# Changes to a nanobody against a GIY-YIG nuclease family protein

The target was a GIY-YIG nuclease family protein from Alphaproteobacteria: MNKDDRKAAITAYKERKPKAAIYAIRCTAADALWVGPTLNPDSVQNRIWFTLRFGNHPNRDLQQAWTAHGADAFAIETLELFEPDADRYLRDNQLKDRAAHWRSKLDARPV

The starting nanobody (VHH), numbered sequentially, was: QLQLVESGGGLVQAGGSLRLSCTASGFTGAMGWFRQGPGKEREFVASINGDGSTTYYADSVKGRFTISRDNAKNTLYLQMNSLKSEDTAVYYCAAMEVKWNYYTDDYTPTVYWGKGTRVTVSS

Backbone model:
């Protein structure tokens, strides 16, 4: 990749549109699945893993599974990536509705 | 603002013991200890929930370190036994608040950090 290509890639990264996601956390040892939304798909794993490592995740069920089985039993994946609505109220509804859809489809728990 | 003040760090021989303290006026939520060795990322050591009933430990310190708290004194403790050279680090007190968003079923953590206290384990 030459200097012009690298500079173009940096510029495209800076101008990229925001993305929202629906993600799934799986604990294979517990045969359990949790689904939630995020406006920050690039950082959501770090946030959740840090909170679980700290022992203070607000979902007691998820925290107990993490404590019992450890980080190696856990994985996270993206179920859906989408452009969030510019209007905050519509965006929050979009996140809620898309997360609910995936939870119903996969018989998953909330995060 | 919540202020966390660590104390108790120092130089100690391998196999020895040290007790760290952290004062956190008025904070009743989850607290913990992290550490950072030279040129390394800050890593989790131990944590304890608000009422002190549940504790968590990194595998590297299980059986050697004990986290506890005295909520009447607003103080968090870390008892470190059987110290090894790899325990040499700056130890940070941490407190975590979590704000839940019931509309989107999501949360935002905020972590407050102390300035750290240095522990050096010599052979």
């Amino acid at each position: 990749m030459n200097k012009d290509d690298r500079k173009a890639a940096i510029t495209a990264y800076k101008e990229r549109k925001p993305k929202a996601a629906i993600y799934a956390i799986r604990c294979t040892a517990a045969d359990a699945l949790w689904v939630g939304p995020t406006l920050n798909p690039d950082s959501v794993q770090n946030r959740i893993w840090f909170t679980l490592r700290f022992g203070n995740h607000p979902n007691r069920d998820l925290q107990q599974a993490w404590t019992a089985h450890g980080a190696d039993a856990f994985a996270i994946e993206t179920l859906e990536l989408f452009e969030p609505d510019a209007d905050r109220y519509l965006r929050d509804n979009q996140l809620k509705d898309r997360a609910a859809h995936w939870r119903s489809k996969l018989d998953a728990r909330p995060v | 603002q919540l202020q966390l003040v660590e104390s108790g760090g120092g130089l100690v021989q391998a196999g020895g013991s040290l007790r760290l303290s952290c004062t956190a006026s008025g904070f009743t939520g989850a607290m913990g200890w992290f550490r950072q060795g030279p040129g390394k990322e800050r890593e989790f050591v131990a944590s304890i929930n608000g009422d002190g009933s549940t504790t968590y430990y990194a595998d590297s310190v299980k059986g050697r370190f004990t986290i506890s708290r005295d909520n009447a004194k607003n103080t968090l403790y870390l008892q470190m036994n059987s110290l090894k050279s790899e325990d040499t680090a700056v130890y940070y007190c941490a407190a975590m608040e979590v704000k839940w968003n019931y509309y989107t079923d999501d949360y935002t953590p905020t972590v407050y950090w102390g300035k750290g206290t240095r522990v050096t384990v010599s052979s």

All structures and effects on binding were computed, and none was measured by experiment.

1. The binder with Ala30Leu, Ser47Gln, Ala95Ile and Asp105Leu was predicted to fall far short of the starting design, the first reference. Binder Ala30 had rested on target Phe54 and Asn56, Ser47 had hydrogen-bonded to the Phe54 backbone, Ala95 had grazed Phe54, and Asp105 had paired with target Arg103. The mutant could not be placed reliably. Larger side chains may have crowded Phe54, but no single change could be blamed.

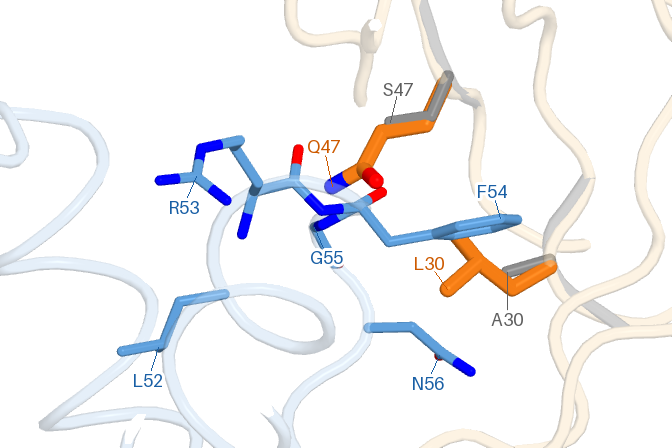
Ser47Gln and Ala30Leu are overlaid on the reference pose near target Phe54 and Asn56, with old side chains gray, new ones orange and target residues blue. Throughout, dashed lines are the polar contacts of just the one model drawn; only those that persist from model to model count as bonds in the text.

2. In the model, Ser47Asp, Ala94Val and Asp105Tyr left the nanobody much worse at binding. No trustworthy pose emerged. Together the changes put at risk the contacts of binder Ser47 and Ala94 with target Phe54, and removed the charge that had paired with target Arg103.

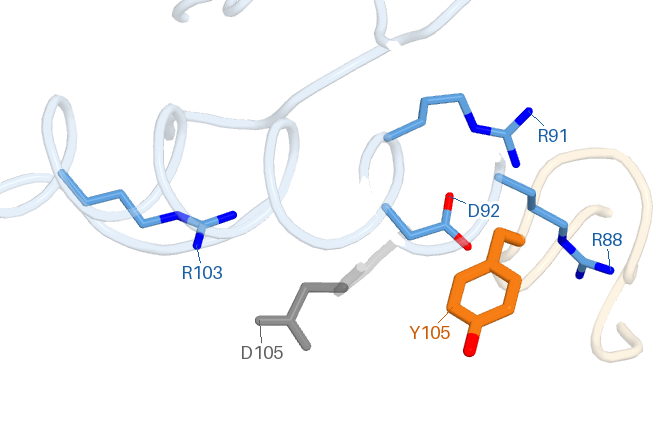
Asp105Tyr is overlaid on the reference pose near target Asp92 and Arg103.

3. Met96Asn was evaluated alone, and the prediction was neutral. The methionine had lain against target Phe50, Thr51, Phe54 and Asn56. Asparagine kept the last two and hydrogen-bonded to Asn56 through both backbone and side chain, while binder Tyr107 lost its bond to target Thr51. The polar gains apparently offset the losses, and the reference stayed.

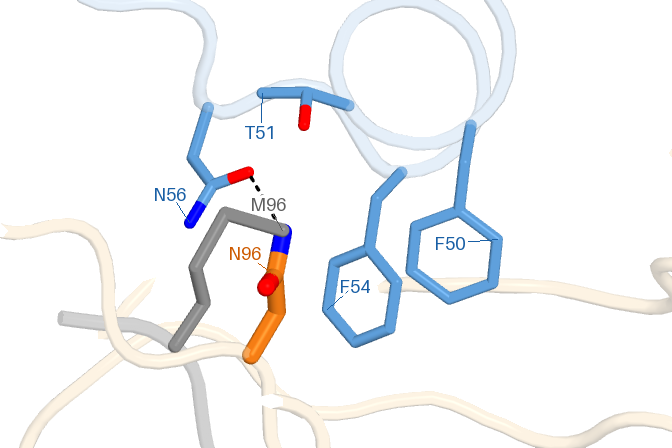
Met96Asn is shown with target Phe50, Thr51, Phe54 and Asn56.

4. The mutant with Tyr56Leu, Thr104Ile, Asp105Ile and Pro109Ser roughly matched the reference in predicted binding and was not kept. Binder Leu56 held target Thr67 but lost Gly55, while Ile104 reached target Leu95 as well as Asp92. The salt bridge to target Arg103 disappeared, and Ser109 only brushed target Arg47, where proline had packed. That salt bridge therefore seemed dispensable, at least in this combination.

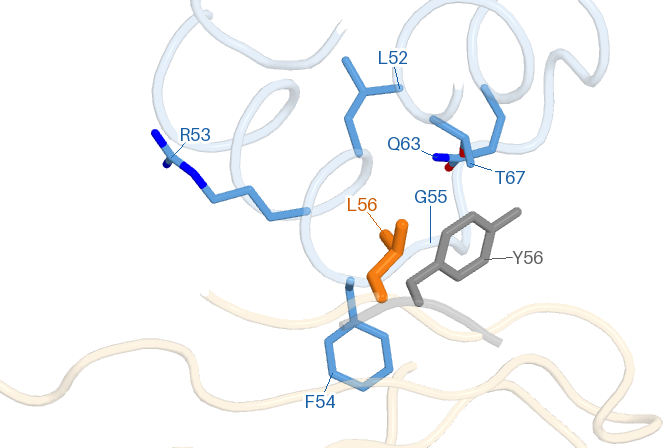
Tyr56Leu is shown with target Gly55, Gln63 and Thr67.

5. Ala30Arg, Ser47Lys, Tyr107Phe and Val111Leu appeared to leave modelled binding far weaker. Long, charged side chains replaced two small ones beside target Phe54, binder residue 107 lost the hydroxyl that had bonded to target Thr51, and residue 111 grew beside target Phe50. Without a dependable pose, crowding and the missing bond were only plausible causes.

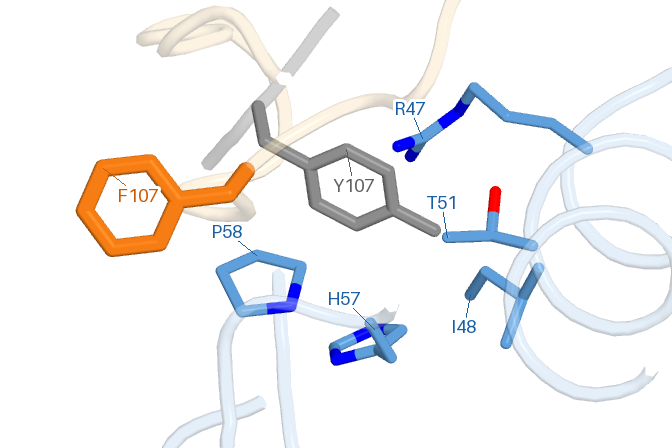
Tyr107Phe is overlaid on the reference pose near target Arg47, Thr51, His57 and Pro58.

6. For Tyr107Asp, the computed call was unfavorable. The tyrosine had nestled against target Arg47, Thr51, His57 and Pro58, hydrogen-bonding to Thr51 and, through its own backbone, to Arg47. The mutant's placement was uncertain, but a short carboxylate presumably could not cover the same surface.

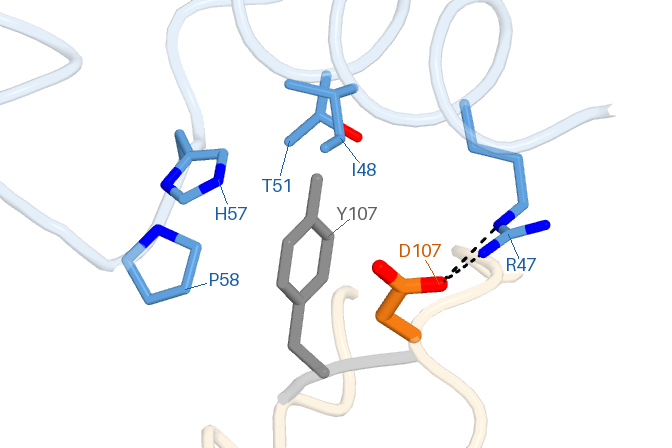
Tyr107Asp is shown with target Arg47, Thr51, His57 and Pro58.

7. The binder with Val98Leu, Tyr103Ser and Thr104Val was predicted to outbind the reference, and it became the new one. Leu98 kept valine's contact with target Pro58 and extended to Asn56. Ser103 gave up tyrosine's packing on target Asp92 and its hydrogen bond to Asn93, while Val104 stayed against Asp92. Leucine's longer reach may have helped, although the three changes were not separated.

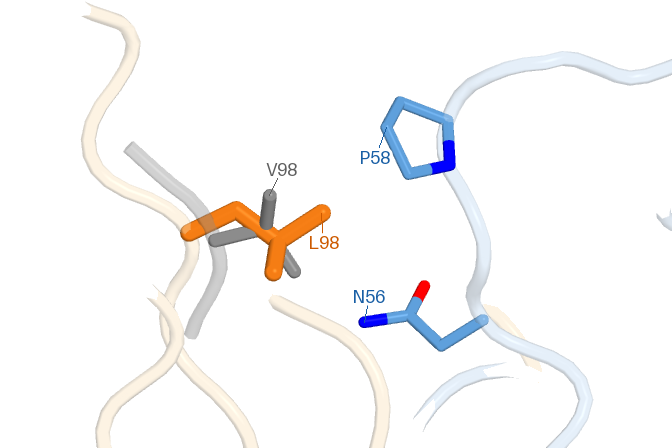
Val98Leu is shown with target Asn56 and Pro58.

8. In the model, Met96Ser made the nanobody a much poorer binder, with no convincing pose. Serine was probably too short either to span target Phe50, Thr51, Phe54 and Asn56 as methionine had, or to compensate with the hydrogen bonds that asparagine had made.

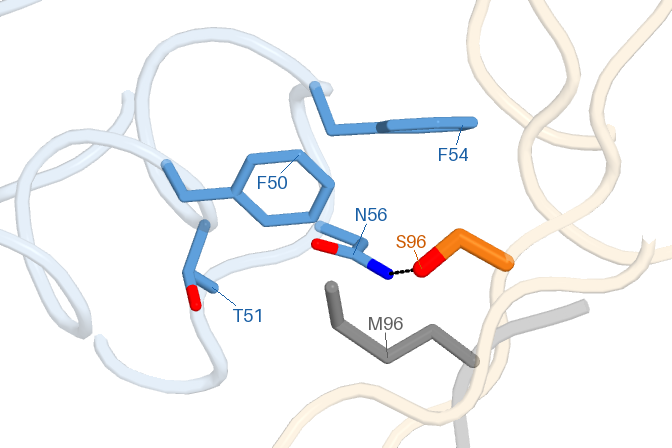
Met96Ser is shown with target Phe50, Thr51, Phe54 and Asn56.

9. Pro109Met drew a favorable prediction and was carried forward. Proline had packed against target Arg47, and methionine added target Phe50. Elsewhere, binder Leu98 gained contact with target Thr51, and binder Ala94 lost its contact with target Phe54. The benefit likely came from laying a flexible, nonpolar side chain against the Phe50 ring.

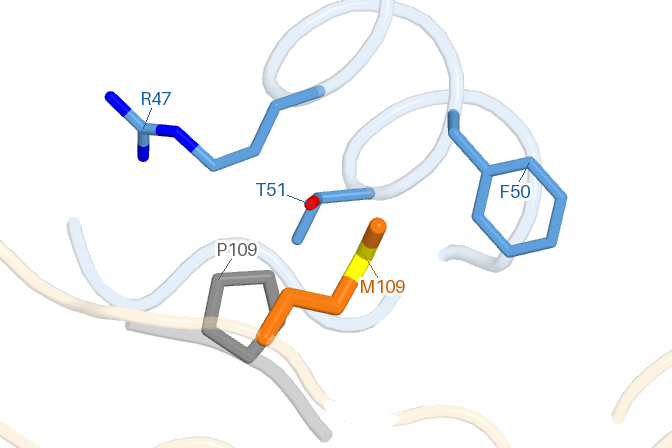
Pro109Met is shown with target Arg47, Phe50 and Thr51.

10. The mutant with Met96Asn, Leu98Asn, Tyr102Asp and Val104Ile surpassed the reference in computed binding and replaced it. Asn96 kept target Phe54 but traded methionine's wider packing for hydrogen bonds to target Asn56. Asn98 likewise exchanged leucine's packing for a bond to the Asn56 backbone. Asp102 preserved a backbone bond to target Lys96, and Ile104 added target Leu95 to its Asp92 contact. Binder Tyr107 lost a hydrogen bond to target Arg47, though its backbone bond remained. Since Met96Asn alone had earlier been neutral, the gain probably depended on the other changes or the newer background.

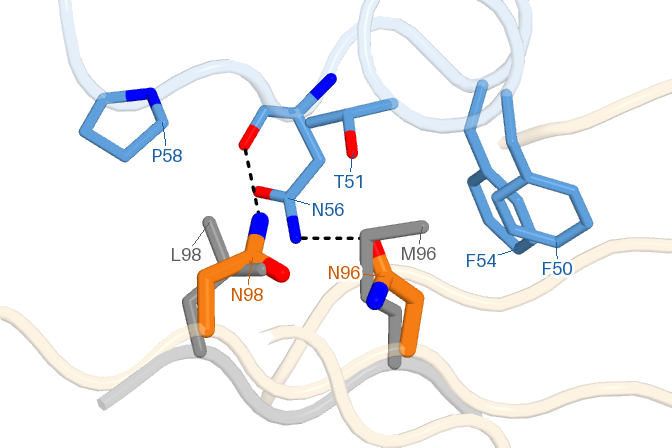
Met96Asn and Leu98Asn are shown with target Phe54, Asn56 and Pro58.

11. Asp102Tyr, Ser103Asp and Met109Ile appeared to weaken modelled binding severely, and the complex could not be placed with confidence. Tyrosine had been tolerated at binder position 102 before, so suspicion fell on the other two changes. Asp103 put a negative charge near target Asp92, which serine had only skimmed, and branched isoleucine may have fitted target Arg47 and Phe50 less well than methionine.

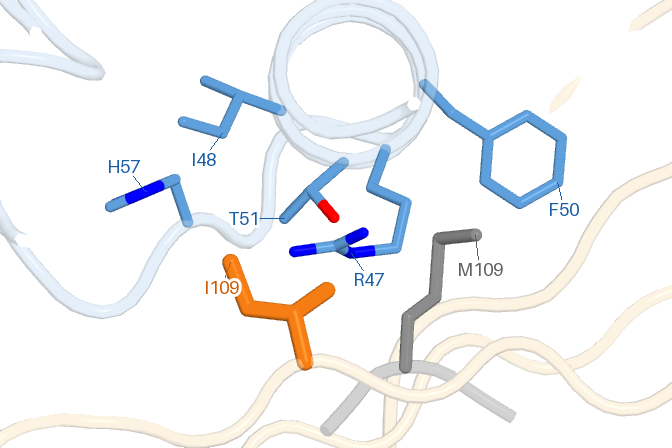
Met109Ile is shown with target Arg47, Phe50 and Thr51.

12. Asn96Ala was assessed alone, and the prediction was strongly unfavorable. Alanine still touched target Phe54, but the hydrogen bonds to target Asn56 were gone. Binder Met109 shifted from target Arg47 to Thr51, and binder Tyr107 regained a bond to Arg47. Position 96 seemed to need either methionine's broad packing or asparagine's hydrogen bonds, and alanine offered neither.

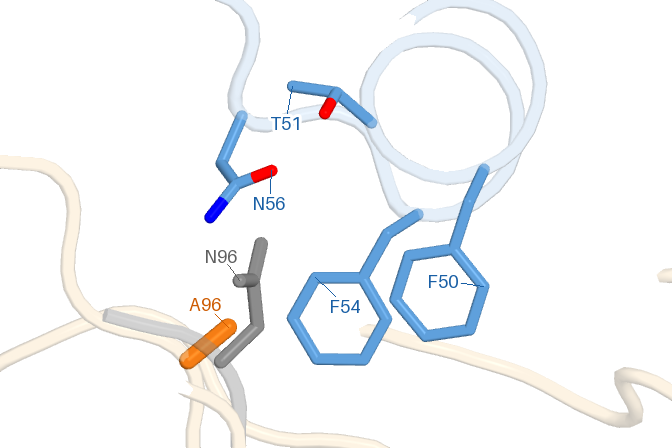
Asn96Ala is shown with target Phe50, Thr51, Phe54 and Asn56.

13. The binder with Tyr107Met was predicted to underperform the reference by a wide margin. Methionine retained the backbone bond to target Arg47 and the contact with Pro58, but lost the packing against target Arg47, Thr51 and His57 and the bond to Thr51. Binder Asp102 also let go of target Lys96, and a renewed salt bridge from binder Asp105 to target Arg103 did not compensate. Hydrophobic bulk alone apparently could not replace the ring and its hydroxyl.

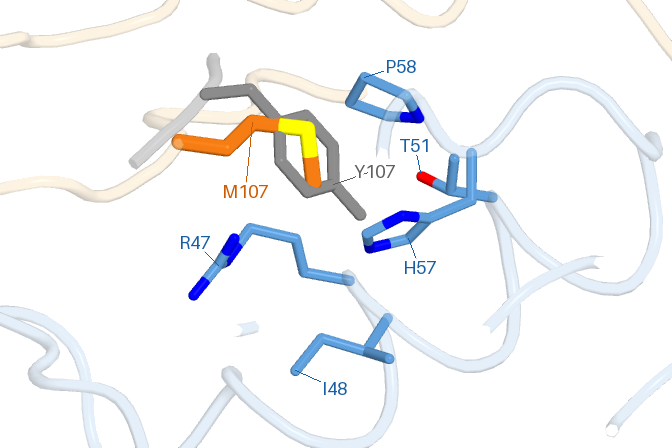
Tyr107Met is shown with target Arg47, Thr51, His57 and Pro58.

14. In the model, Trp100Val left the nanobody worse at binding. Valine still sat against target Pro58, as tryptophan had, and binder Asp105 even gained contact with target Pro37 and a salt bridge to Arg103. These contacts did not explain the loss, although a broad indole may cover proline better than valine can.

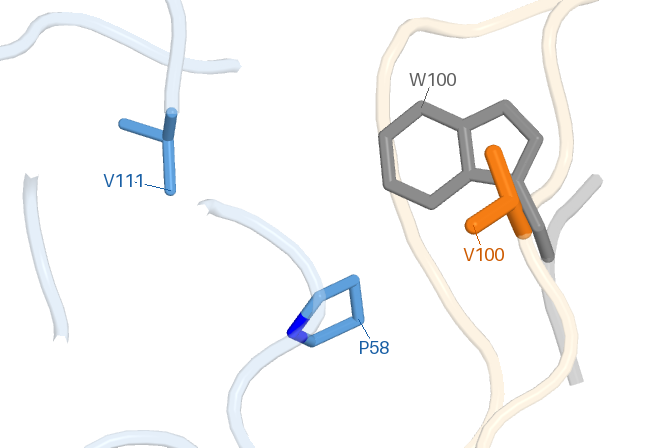
Trp100Val is shown with target Pro58 and Val111.

15. For Tyr56Gln, Asn98Tyr, Asp102Trp and Tyr107Glu together, the computed call was strongly unfavorable, and no reliable pose was found. Binder Tyr56 had covered target Gly55 and Thr67, while Asn98 and Asp102 had bonded to target Asn56 and Lys96, respectively. Losing binder Tyr107 probably contributed, given the single changes there, but the other three could not be judged individually.

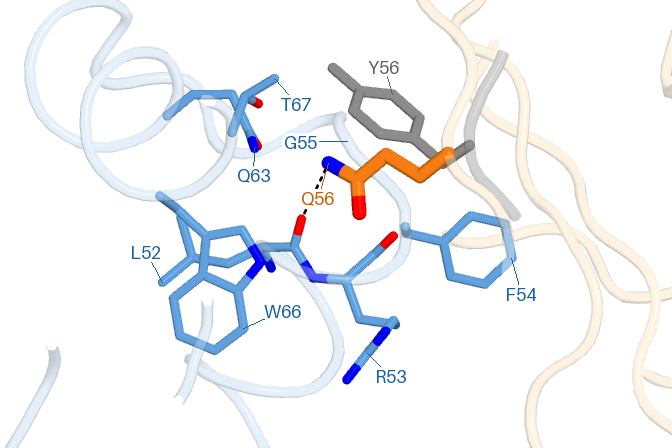
Tyr56Gln is shown with target Gly55, Gln63 and Thr67.

16. The mutant with Asn96Leu, Ser103Asp and Asp105Glu trailed the reference badly in predicted binding, and its pose was unresolved. Leucine lacked the amide that had bonded to target Asn56, and Asp103 may again have been repelled by target Asp92. Binder Asp105 had only grazed target Pro37 and Lys96, so its role was unclear.

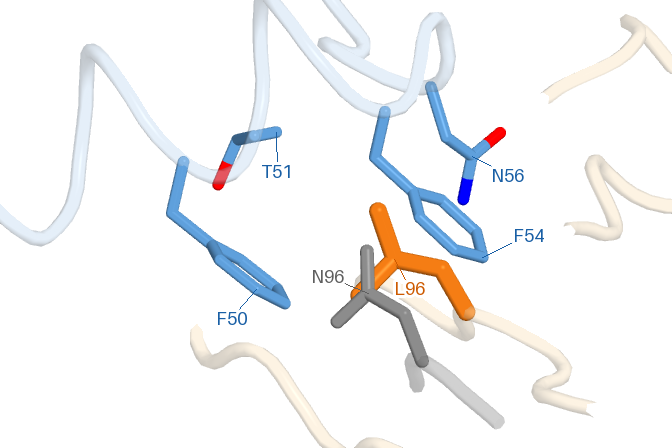
Asn96Leu is shown with target Phe50, Thr51, Phe54 and Asn56.

The best design was mutant 10, which carried Met96Asn, Val98Asn, Tyr102Asp, Tyr103Ser, Thr104Ile and Pro109Met relative to the start. It was predicted to bind far better than the starting nanobody, with a confidently modelled interface. Its sequence was: QLQLVESGGGLVQAGGSLRLSCTASGFTGAMGWFRQGPGKEREFVASINGDGSTTYYADSVKGRFTISRDNAKNTLYLQMNSLKSEDTAVYYCAANENKWNDSIDDYTMTVYWGKGTRVTVSS

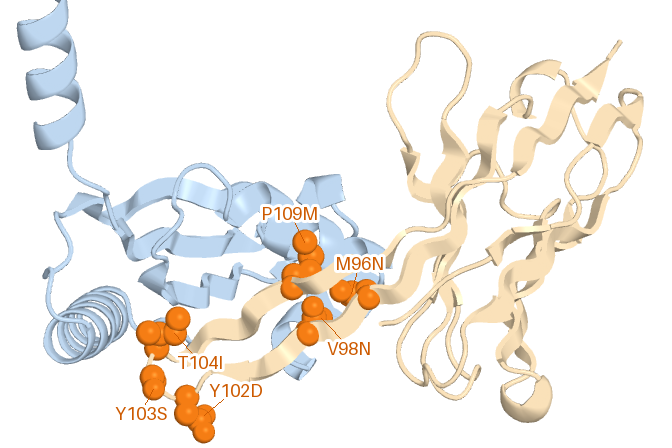
The final complex is shown with the target pale blue, the binder pale orange and the side chains that differ from the start as orange spheres.

The predictions favored a binder that covered target Phe50 and Phe54 with nonpolar side chains and offered hydrogen bonds to target Asn56. Binder Phe34, Met109, Val111 and Trp113 met Phe50, while Phe34 and the small Ala30, Ser47 and Ala94 met Phe54. Asparagines at binder positions 96 and 98 supplied the bonds to Asn56, although methionine also served at 96 through packing. Aromatic side chains were preferred around target Pro58: tryptophan at binder position 100 and tyrosine at 107, whose hydroxyl reached target Thr51. In the best design, binder Ile104 also lay against target Asp92 and Leu95, and the unvaried Asp106 paired with target Arg47.

The predictions disfavored shrinking binder residue 96 to alanine or serine, and every replacement tried for Tyr107 or Trp100. They also argued against larger or charged residues at binder positions 30 and 47 and against aspartate at 103, though that evidence came only from combined changes.